Scientist: A phenylalanine on a target loop sits beside a hydrophobic stretch of helix at this site. The target is an ABC transporter domain-containing protein from Bacillales, and the design is a 92-residue minibinder.

Target sequence: MLNIANVSFGYSTEILQDVNFSFKPGLLYFLLAKNGAGKSTLFQLISGDLKPDTGSIQLGGEIILHRQNPIYFEDMTVKENVESFLELLDTNVQYADLKAKYQLDEIENKVARKLSGGEKQRLYLAITGMSDDDIQLYDEADAALDAVSRKMYYTEVLQQNAANGKLVIAISHHVSEGLKYADRICFLSNKKLYEHDPITLPSELMDMNEDKIMEYLEKECEDI

Starting binder: SSKEGGATPELIPLMIEHGLTYEEIKEFFRKYLYKATKEFFRKAKKILRIAKNIDEAIEGISELLEEVKDEDDIEAAKELLEILRAAKKRQQ

In silico complex, binder last:
């Protein structure tokens, strides 16, 4: 579905060095790295916003990047926004289904400009959730969500889209919580990408903080 | 050529970000959602996503216009340029 072949890229310093990695459809990957290691740069390379210095990235389908900053019609209500997007795209997707999935009931009559950060993110997820893209990238879409909305996001958006055959890759703001839902871990360390299966990791690791999770994964990479 | 409705929900926020109005977006999709190719919509989306400002968006779509061969894609690119240029004037 998505193949990274011999990719190198950097600004003043190298971020990726001769990277090879294959993402498979029907799986939810969580992309992990220390802050500043290049998670967002990798997403920009995959989406085509950046061109690799060497190598190639092959996409086996249509791609959507769910960007961190929500954008929609600020002067319309939540309901008006969703219905306008549905009408503009002439889709058979029903407002009632999106309202239920993205928990819009209590906010549907609010003007979008007046939404809280979490409410803005739910509206934007509902809008991008109309998509049928084969490859879906989510860049910290959970950052402003409360605990209930985060569970909806991990299960009803990320896992469900992967179960429907899509390739889903997410950067989580709540790493230890989000990892519990992943099918695979894509770990960026030492300018390389490594794949880990969460089922092979110690169960207590998922309850640890992000720094300890990273330390464990880095040690695993050093062992081959 | 493919004449399926190829636009994705991501394209609309990108158009809003560059200053296009609801009425401009509505009229554009009314005309071109099923007439322009899926490839046109994919390329336009990428151009608008990469563009840092309206001038880069106009330049990118102008380059796309020179590249496309499908008559409906040519019409769609021309109209998108017209709308972007109108948005630029509103910013001034």
């Amino acid at each position: 579905m998505l193949n990274i072949a011999n990719v190198s890229f950097g600004y003043s310093t190298e971020i990726l060095q001769d990277v090879n990695f294959s993402f498979k459809p029907g799986l939810l990957y969580f992309l992990l790295a220390k802050n500043g290691a290049g998670k967002s740069t990798l997403f920009q390379l995959i989406s085509g916003d950046l061109k690799p210095d060497t190598g190639s990235i092959q996409l086996g389908g249509e791609i959507i990047l769910h960007r961190q900053n929500p954008i929609y019609f600020e002067d319309m209500t939540v309901k008006e926004n969703v219905e306008s997007f549905l009408e503009l795209l002439d889709t058979n997707v029903q407002y009632a289904d999106l309202k239920a999935k993205y928990q819009l009931d209590e906010i549907e009559n609010k003007v979008a400009r007046k939404l809280s950060g979490g409410e803005k993110q739910r509206l934007y997820l509902a809008i991008t959730g109309m998509s049928d893209d084969d490859i879906q990238l989510y860049d910290e879409a959970d950052a402003a969500l409360d605990a209930v909305s985060r569970k909806m996001y991990y299960t009803e958006v990320l896992q469900q889209n992967a179960a429907n055959g899509k390739l889903v890759i997410a950067i989580s703001h709540h790493v230890s919580e989000g990892l519990k839902y992943a099918d695979r871990i894509c770990f960026l360390s030492n300018k390389k990408l490594y794949e880990h299966d969460p089922i092979t990791l110690p169960s207590e690791l998922m309850d640890m903080n992000e720094d300890k999770i990273m330390e464990y994964l880095e040690k695993e990479c050093e062992d081959i | 050529s493919s004449k399926e409705g190829g636009a994705t929900p991501e394209l609309i926020p990108l158009m809003i970000e560059h200053g296009l109005t609801y009425e401009e977006i509505k009229e554009f999709f009314r005309k071109y959602l099923y007439k322009a190719t899926k490839e046109f919509f994919r390329k336009a989306k990428k151009i608008l996503r990469i563009a840092k400002n309206i001038d880069e968006a106009i330049e990118g779509i102008s380059e796309l216009l020179e590249e496309v061969k499908d008559e409906d894609d040519i019409e769609a690119a021309k109209e998108l340029l017209e709308i972007l240029r109108a948005a630029k004037k509103r910013q001034q």

Colleague: All the structures and binding outcomes here come from computer models, not from measurements.

Scientist: The binder's P13, in helix 1, rests against the target's I71, F85 and Y124. Suppose someone swaps in P13Y. Would that be an upgrade for binding?

Colleague: No, a large predicted downgrade from the start. Tyrosine keeps I71 and F85 but trades Y124 for the target's I127, while binder residues I12, F29 and L33 lose contacts. The aromatic ring is probably too bulky here.

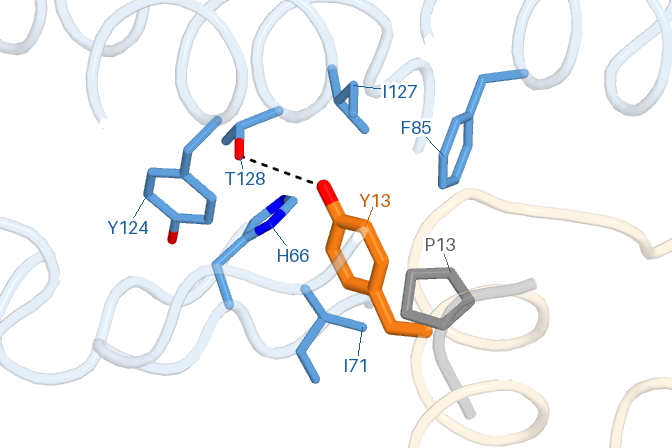
P13Y near target I71, F85, Y124 and I127, with the old side chain gray, the new one orange and target residues blue. Here and below, any dashes link polar atoms that lie close in one sampled model; the text goes by what most predictions agree on, which may be fewer bonds.

Scientist: The binder's L33, in helix 2, meets target L89, and its K45, in helix 3, grazes target I63. Should L33Y with K45Y be avoided?

Colleague: Yes, predicted binding drops. Y33 and Y45 hydrogen-bond to the target backbone at L89 and L65, respectively, but the binder's F29 loses L89. The rings may disturb neighbouring packing, though neither can be blamed alone.

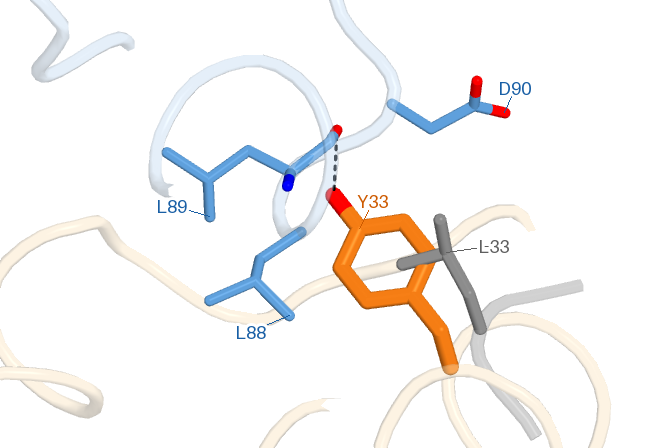
L33Y beside target L88, L89 and D90.

Scientist: In binder helix 1, L14 only brushes target R67. What's the likely effect of L14M?

Colleague: Likely no real change in predicted binding. Methionine just skims the target's R67 and I71, suggesting a peripheral position. Leucine stays.

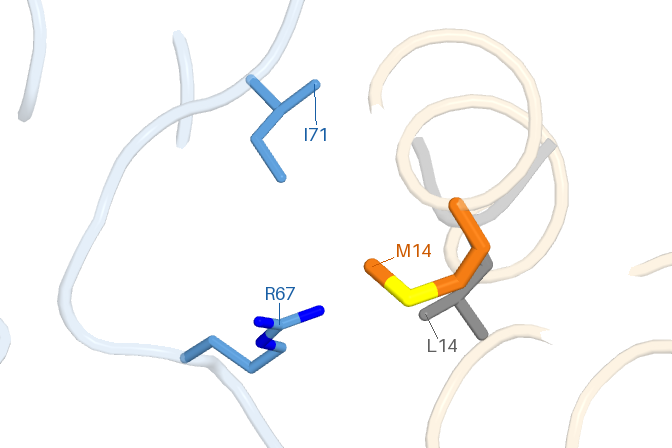
L14M with target R67 and I71.

Scientist: The binder's I16, in helix 1, lies against target I71, Y72 and that loop phenylalanine, F73. Its I25, in helix 2, meets target F73 and L88. Should I expect I16M with I25Y to leave binding intact, or change it?

Colleague: Expect a change, much for the worse. The model cannot place this binder reliably, so there are no contacts to explain why.

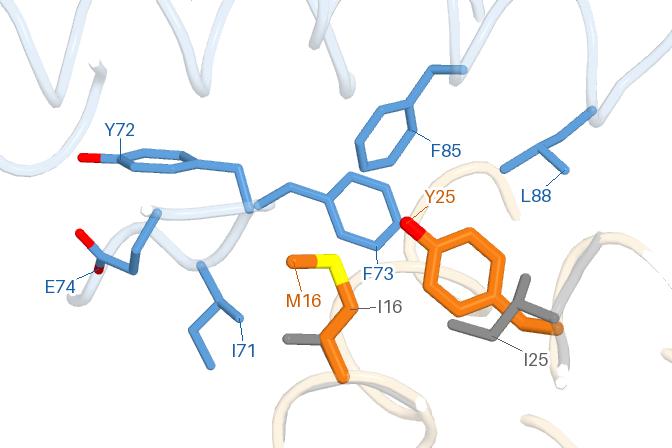
I16M and I25Y laid onto the earlier design's pose, near target I71, Y72, F73 and L88.

Scientist: The binder's P9, in helix 1, touches target L89, M130 and S131, while its Y34, in helix 2, hydrogen-bonds to target D90. What's the verdict on P9V with Y34E?

Colleague: Unfavourable, with far weaker predicted binding. The binder shifts, V9 meets target I64 and L89, and E34 has no stable partner. D90 may repel the glutamate, or losing the rigid proline may matter; this step cannot separate them.

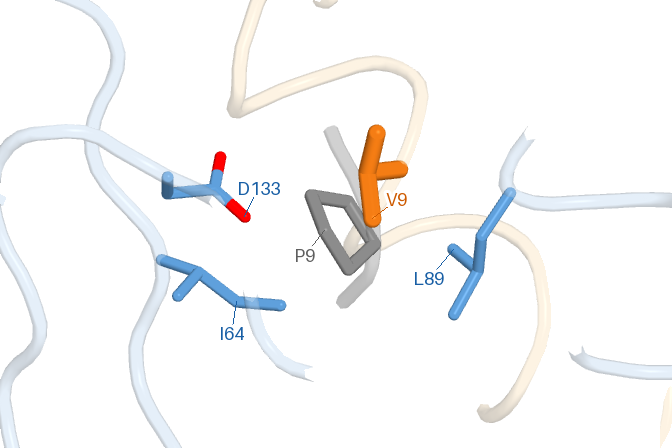
P9V near target I64, L89 and D133, with the old binder laid onto the new pose.

Scientist: The binder still has P13 against target I71, F85 and Y124, and its K43, in helix 3, has no lasting contact. Assess whether P13I with K43E damages binding.

Colleague: It doesn't; predicted binding improves, making this the best design so far. I13 keeps proline's partners, the binder's I16 gains target F85, and E43 remains unengaged. Isoleucine plausibly suits this hydrophobic patch, but the mutations aren't tested apart. Both carry forward.

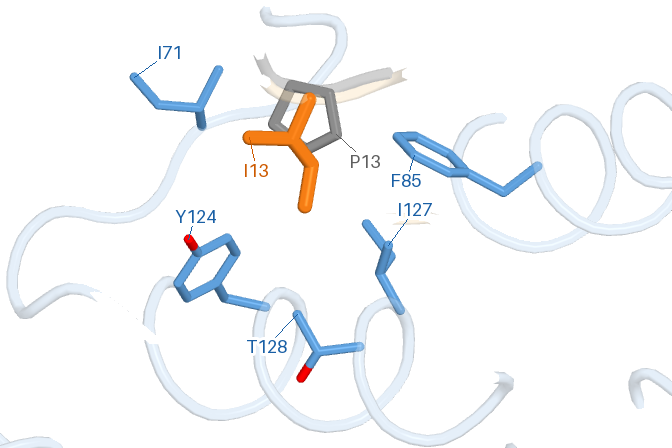
P13I among target I71, F85, Y124 and I127.

Scientist: K26, in binder helix 2, leans on target L88. Suppose someone swaps in K26R. Is that an upgrade?

Colleague: No, the prediction is more of a wash. Arginine also leans on L88, presumably because both side chains offer a similar hydrocarbon stem. Lysine stays.

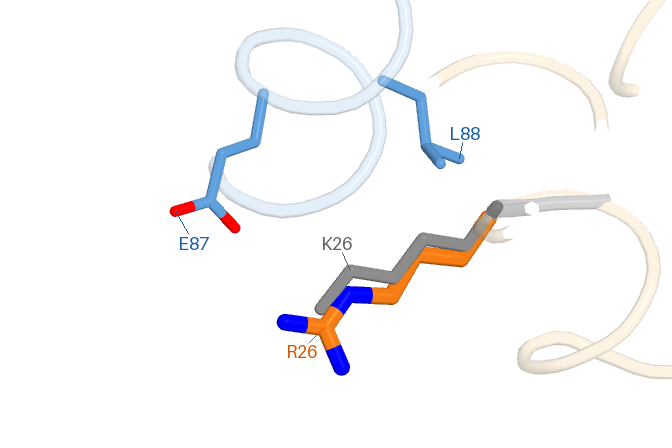
K26R beside target E87 and L88.

Scientist: The binder's T8, in the loop before helix 1, lightly touches target L89 and S131. Should T8D be avoided?

Colleague: No, it boosts predicted binding and joins the best design so far. D8 sits against the target's D133, a like-charge pairing that doesn't explain the gain. The benefit may be indirect: the binder's P9 gains target I64, and its E10 now contacts target L65 and hydrogen-bonds to that backbone.

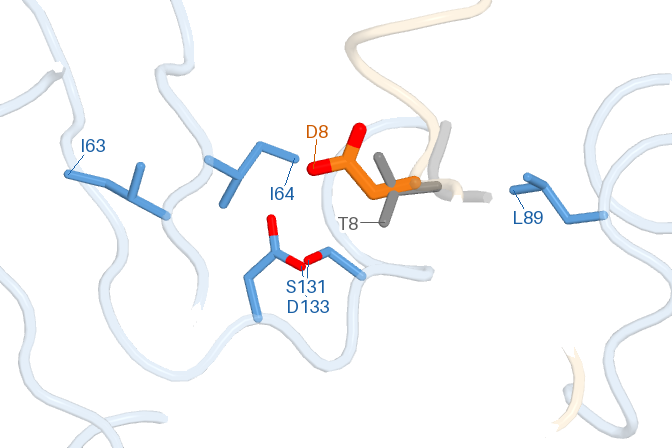
T8D near target I64, L89, S131 and D133.

Scientist: The binder's K45 now hydrogen-bonds to the backbone of target I63 and forms a salt bridge with D133. Its L33 still meets target L89. What's the likely effect of L33D with K45L?

Colleague: Likely a loss in binding, by the prediction. D33 only grazes target L88, and L45 has no steady partner. Putting charge beside leucines and removing a salt bridge could each contribute.

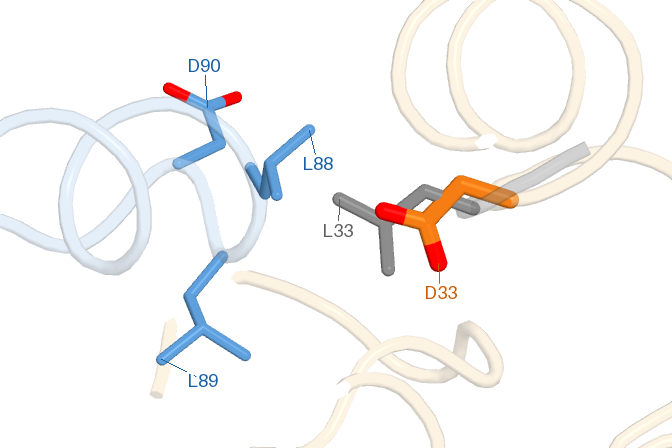
L33D beside target L88, L89 and D90.

Scientist: The binder's I13 now touches target I71, F85, Y124 and I127, and its I50, in helix 3, meets target D49. Should I expect I13S with I50K to leave binding intact, or change it?

Colleague: Expect it to stay about intact. S13 keeps only I71 but hydrogen-bonds to its backbone, while K50 hardly reaches D49. That bond may offset the lost packing. Neither mutation is kept.

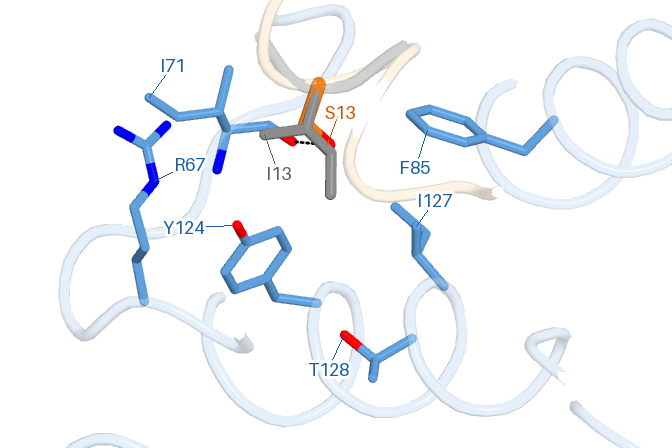
I13S among target I71, F85, Y124 and I127.

Scientist: So the binder's I13 remains in that same patch. What's the verdict on I13H?

Colleague: Unfavourable, with weaker computed binding. Histidine retains only target I71, without serine's hydrogen bond. As with tyrosine, an aromatic ring seems a poor fit.

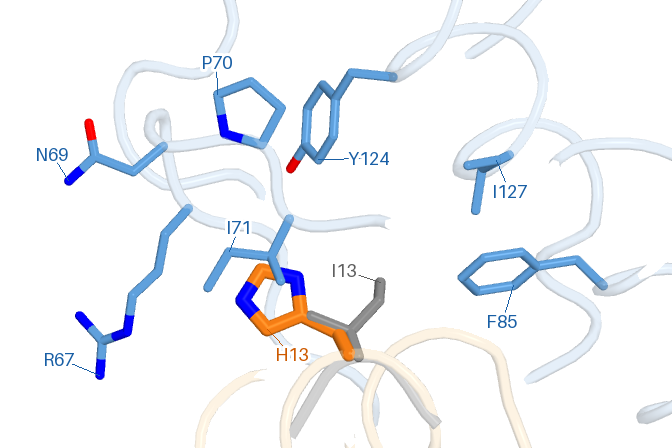
I13H near target R67, I71, F85 and Y124.

Scientist: The binder's I16 contacts target I71, Y72, F73 and F85. Assess whether I16M alone damages binding.

Colleague: It does; modelled binding suffers. Methionine keeps Y72 and F73 but loses I71 and F85, and the binder's I25 loses F73. Branched isoleucine probably fills this space better than a flexible, unbranched chain.

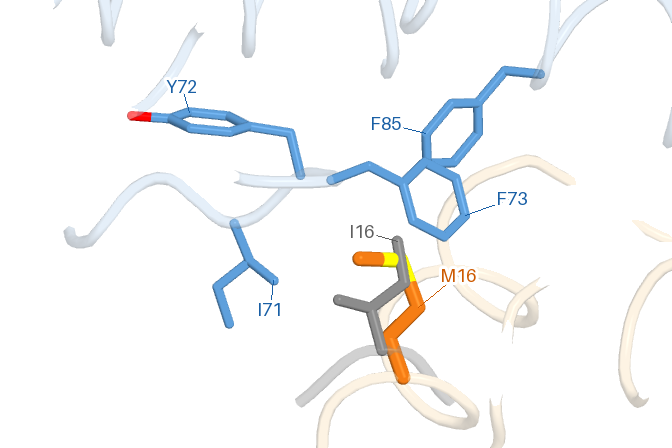
I16M with target I71, Y72, F73 and F85.

Scientist: The binder's I13 and I16 share target I71 and F85. Suppose someone swaps in I13E and I16V. Would that be an upgrade?

Colleague: No, a predicted downgrade. E13 loses target Y124 and I127, and V16 loses target Y72 and F85. The cause could be charge in a hydrophobic patch, valine's shorter reach, or both.

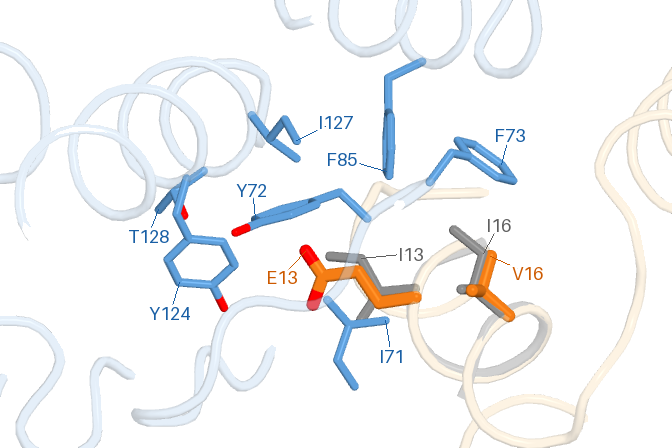
I13E and I16V near target I71, Y72, F73, F85 and Y124.

Scientist: The binder's P9 now nestles among target I64, F85, L89, I127, T128 and S131. Its Y22, in helix 2, touches target F73, M76, S84 and L88 and hydrogen-bonds to E87. Should P9Y with Y22R be avoided?

Colleague: Yes, predicted binding drops. Y9 hydrogen-bonds to the I127 backbone but loses F85 and T128, while R22 bonds to S84 but loses L88 and E87. The binder also shifts, so the new bonds apparently fail to repay the disturbed fit. Either mutation could be responsible.

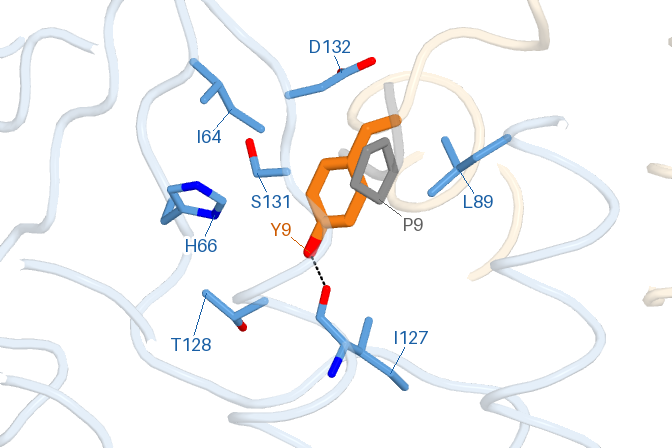
P9Y near target I64, H66, L89, I127 and S131.

Scientist: The binder's K45 still holds the target's I63 backbone and D133. What's the likely effect of K45D?

Colleague: A loss in binding is predicted. D45 finds no stable partner, and the binder's D8, P9 and E10 lose contacts too. Aspartate is probably too short for the backbone, cannot donate lysine's hydrogen bond, and may be repelled by D133.

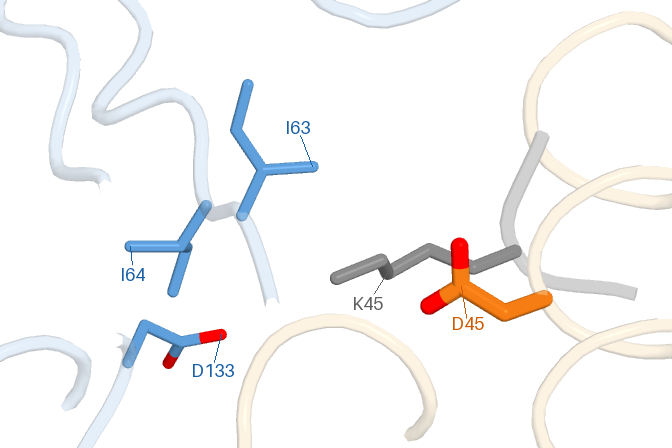
K45D near target I63, I64 and D133.

Scientist: Which design comes out best overall?

Colleague: The one carrying T8D, P13I and K43E. It is predicted to bind far better than the start, with a confidently modelled interface.

Final binder: SSKEGGADPELIILMIEHGLTYEEIKEFFRKYLYKATKEFFREAKKILRIAKNIDEAIEGISELLEEVKDEDDIEAAKELLEILRAAKKRQQ

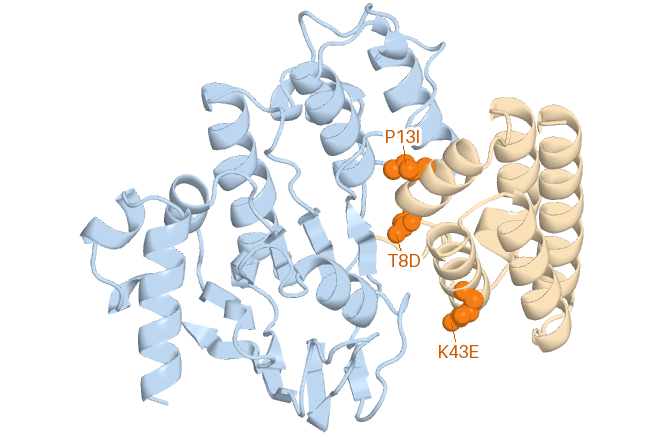
The final complex, with the target pale blue, the binder pale orange and the side chains changed by T8D, P13I and K43E as orange spheres.

Scientist: What does this target want from a binder?

Colleague: The predictions favor compact hydrophobic side chains along binder helix 1, with proline at 9 and isoleucine at 12, 13 and 16 covering the target's I71, F73, F85 and L89. Serine at 13 appears tolerable, at least alongside I50K. In helix 2, the binder's Y22, I25, F29 and L33 extend that surface and Y34 bonds to target D90, although none is tested alone.

Around the edge, they favor aspartate at binder position 8 and lysine at 45, with the binder's E17, R42 and R49 keeping salt bridges to target R67, E62 and D49. They argue against aromatic rings at binder position 13, methionine at 16 and negative charge at 45, and, less directly, against gaining hydrogen bonds with bulky side chains that disturb the existing packing.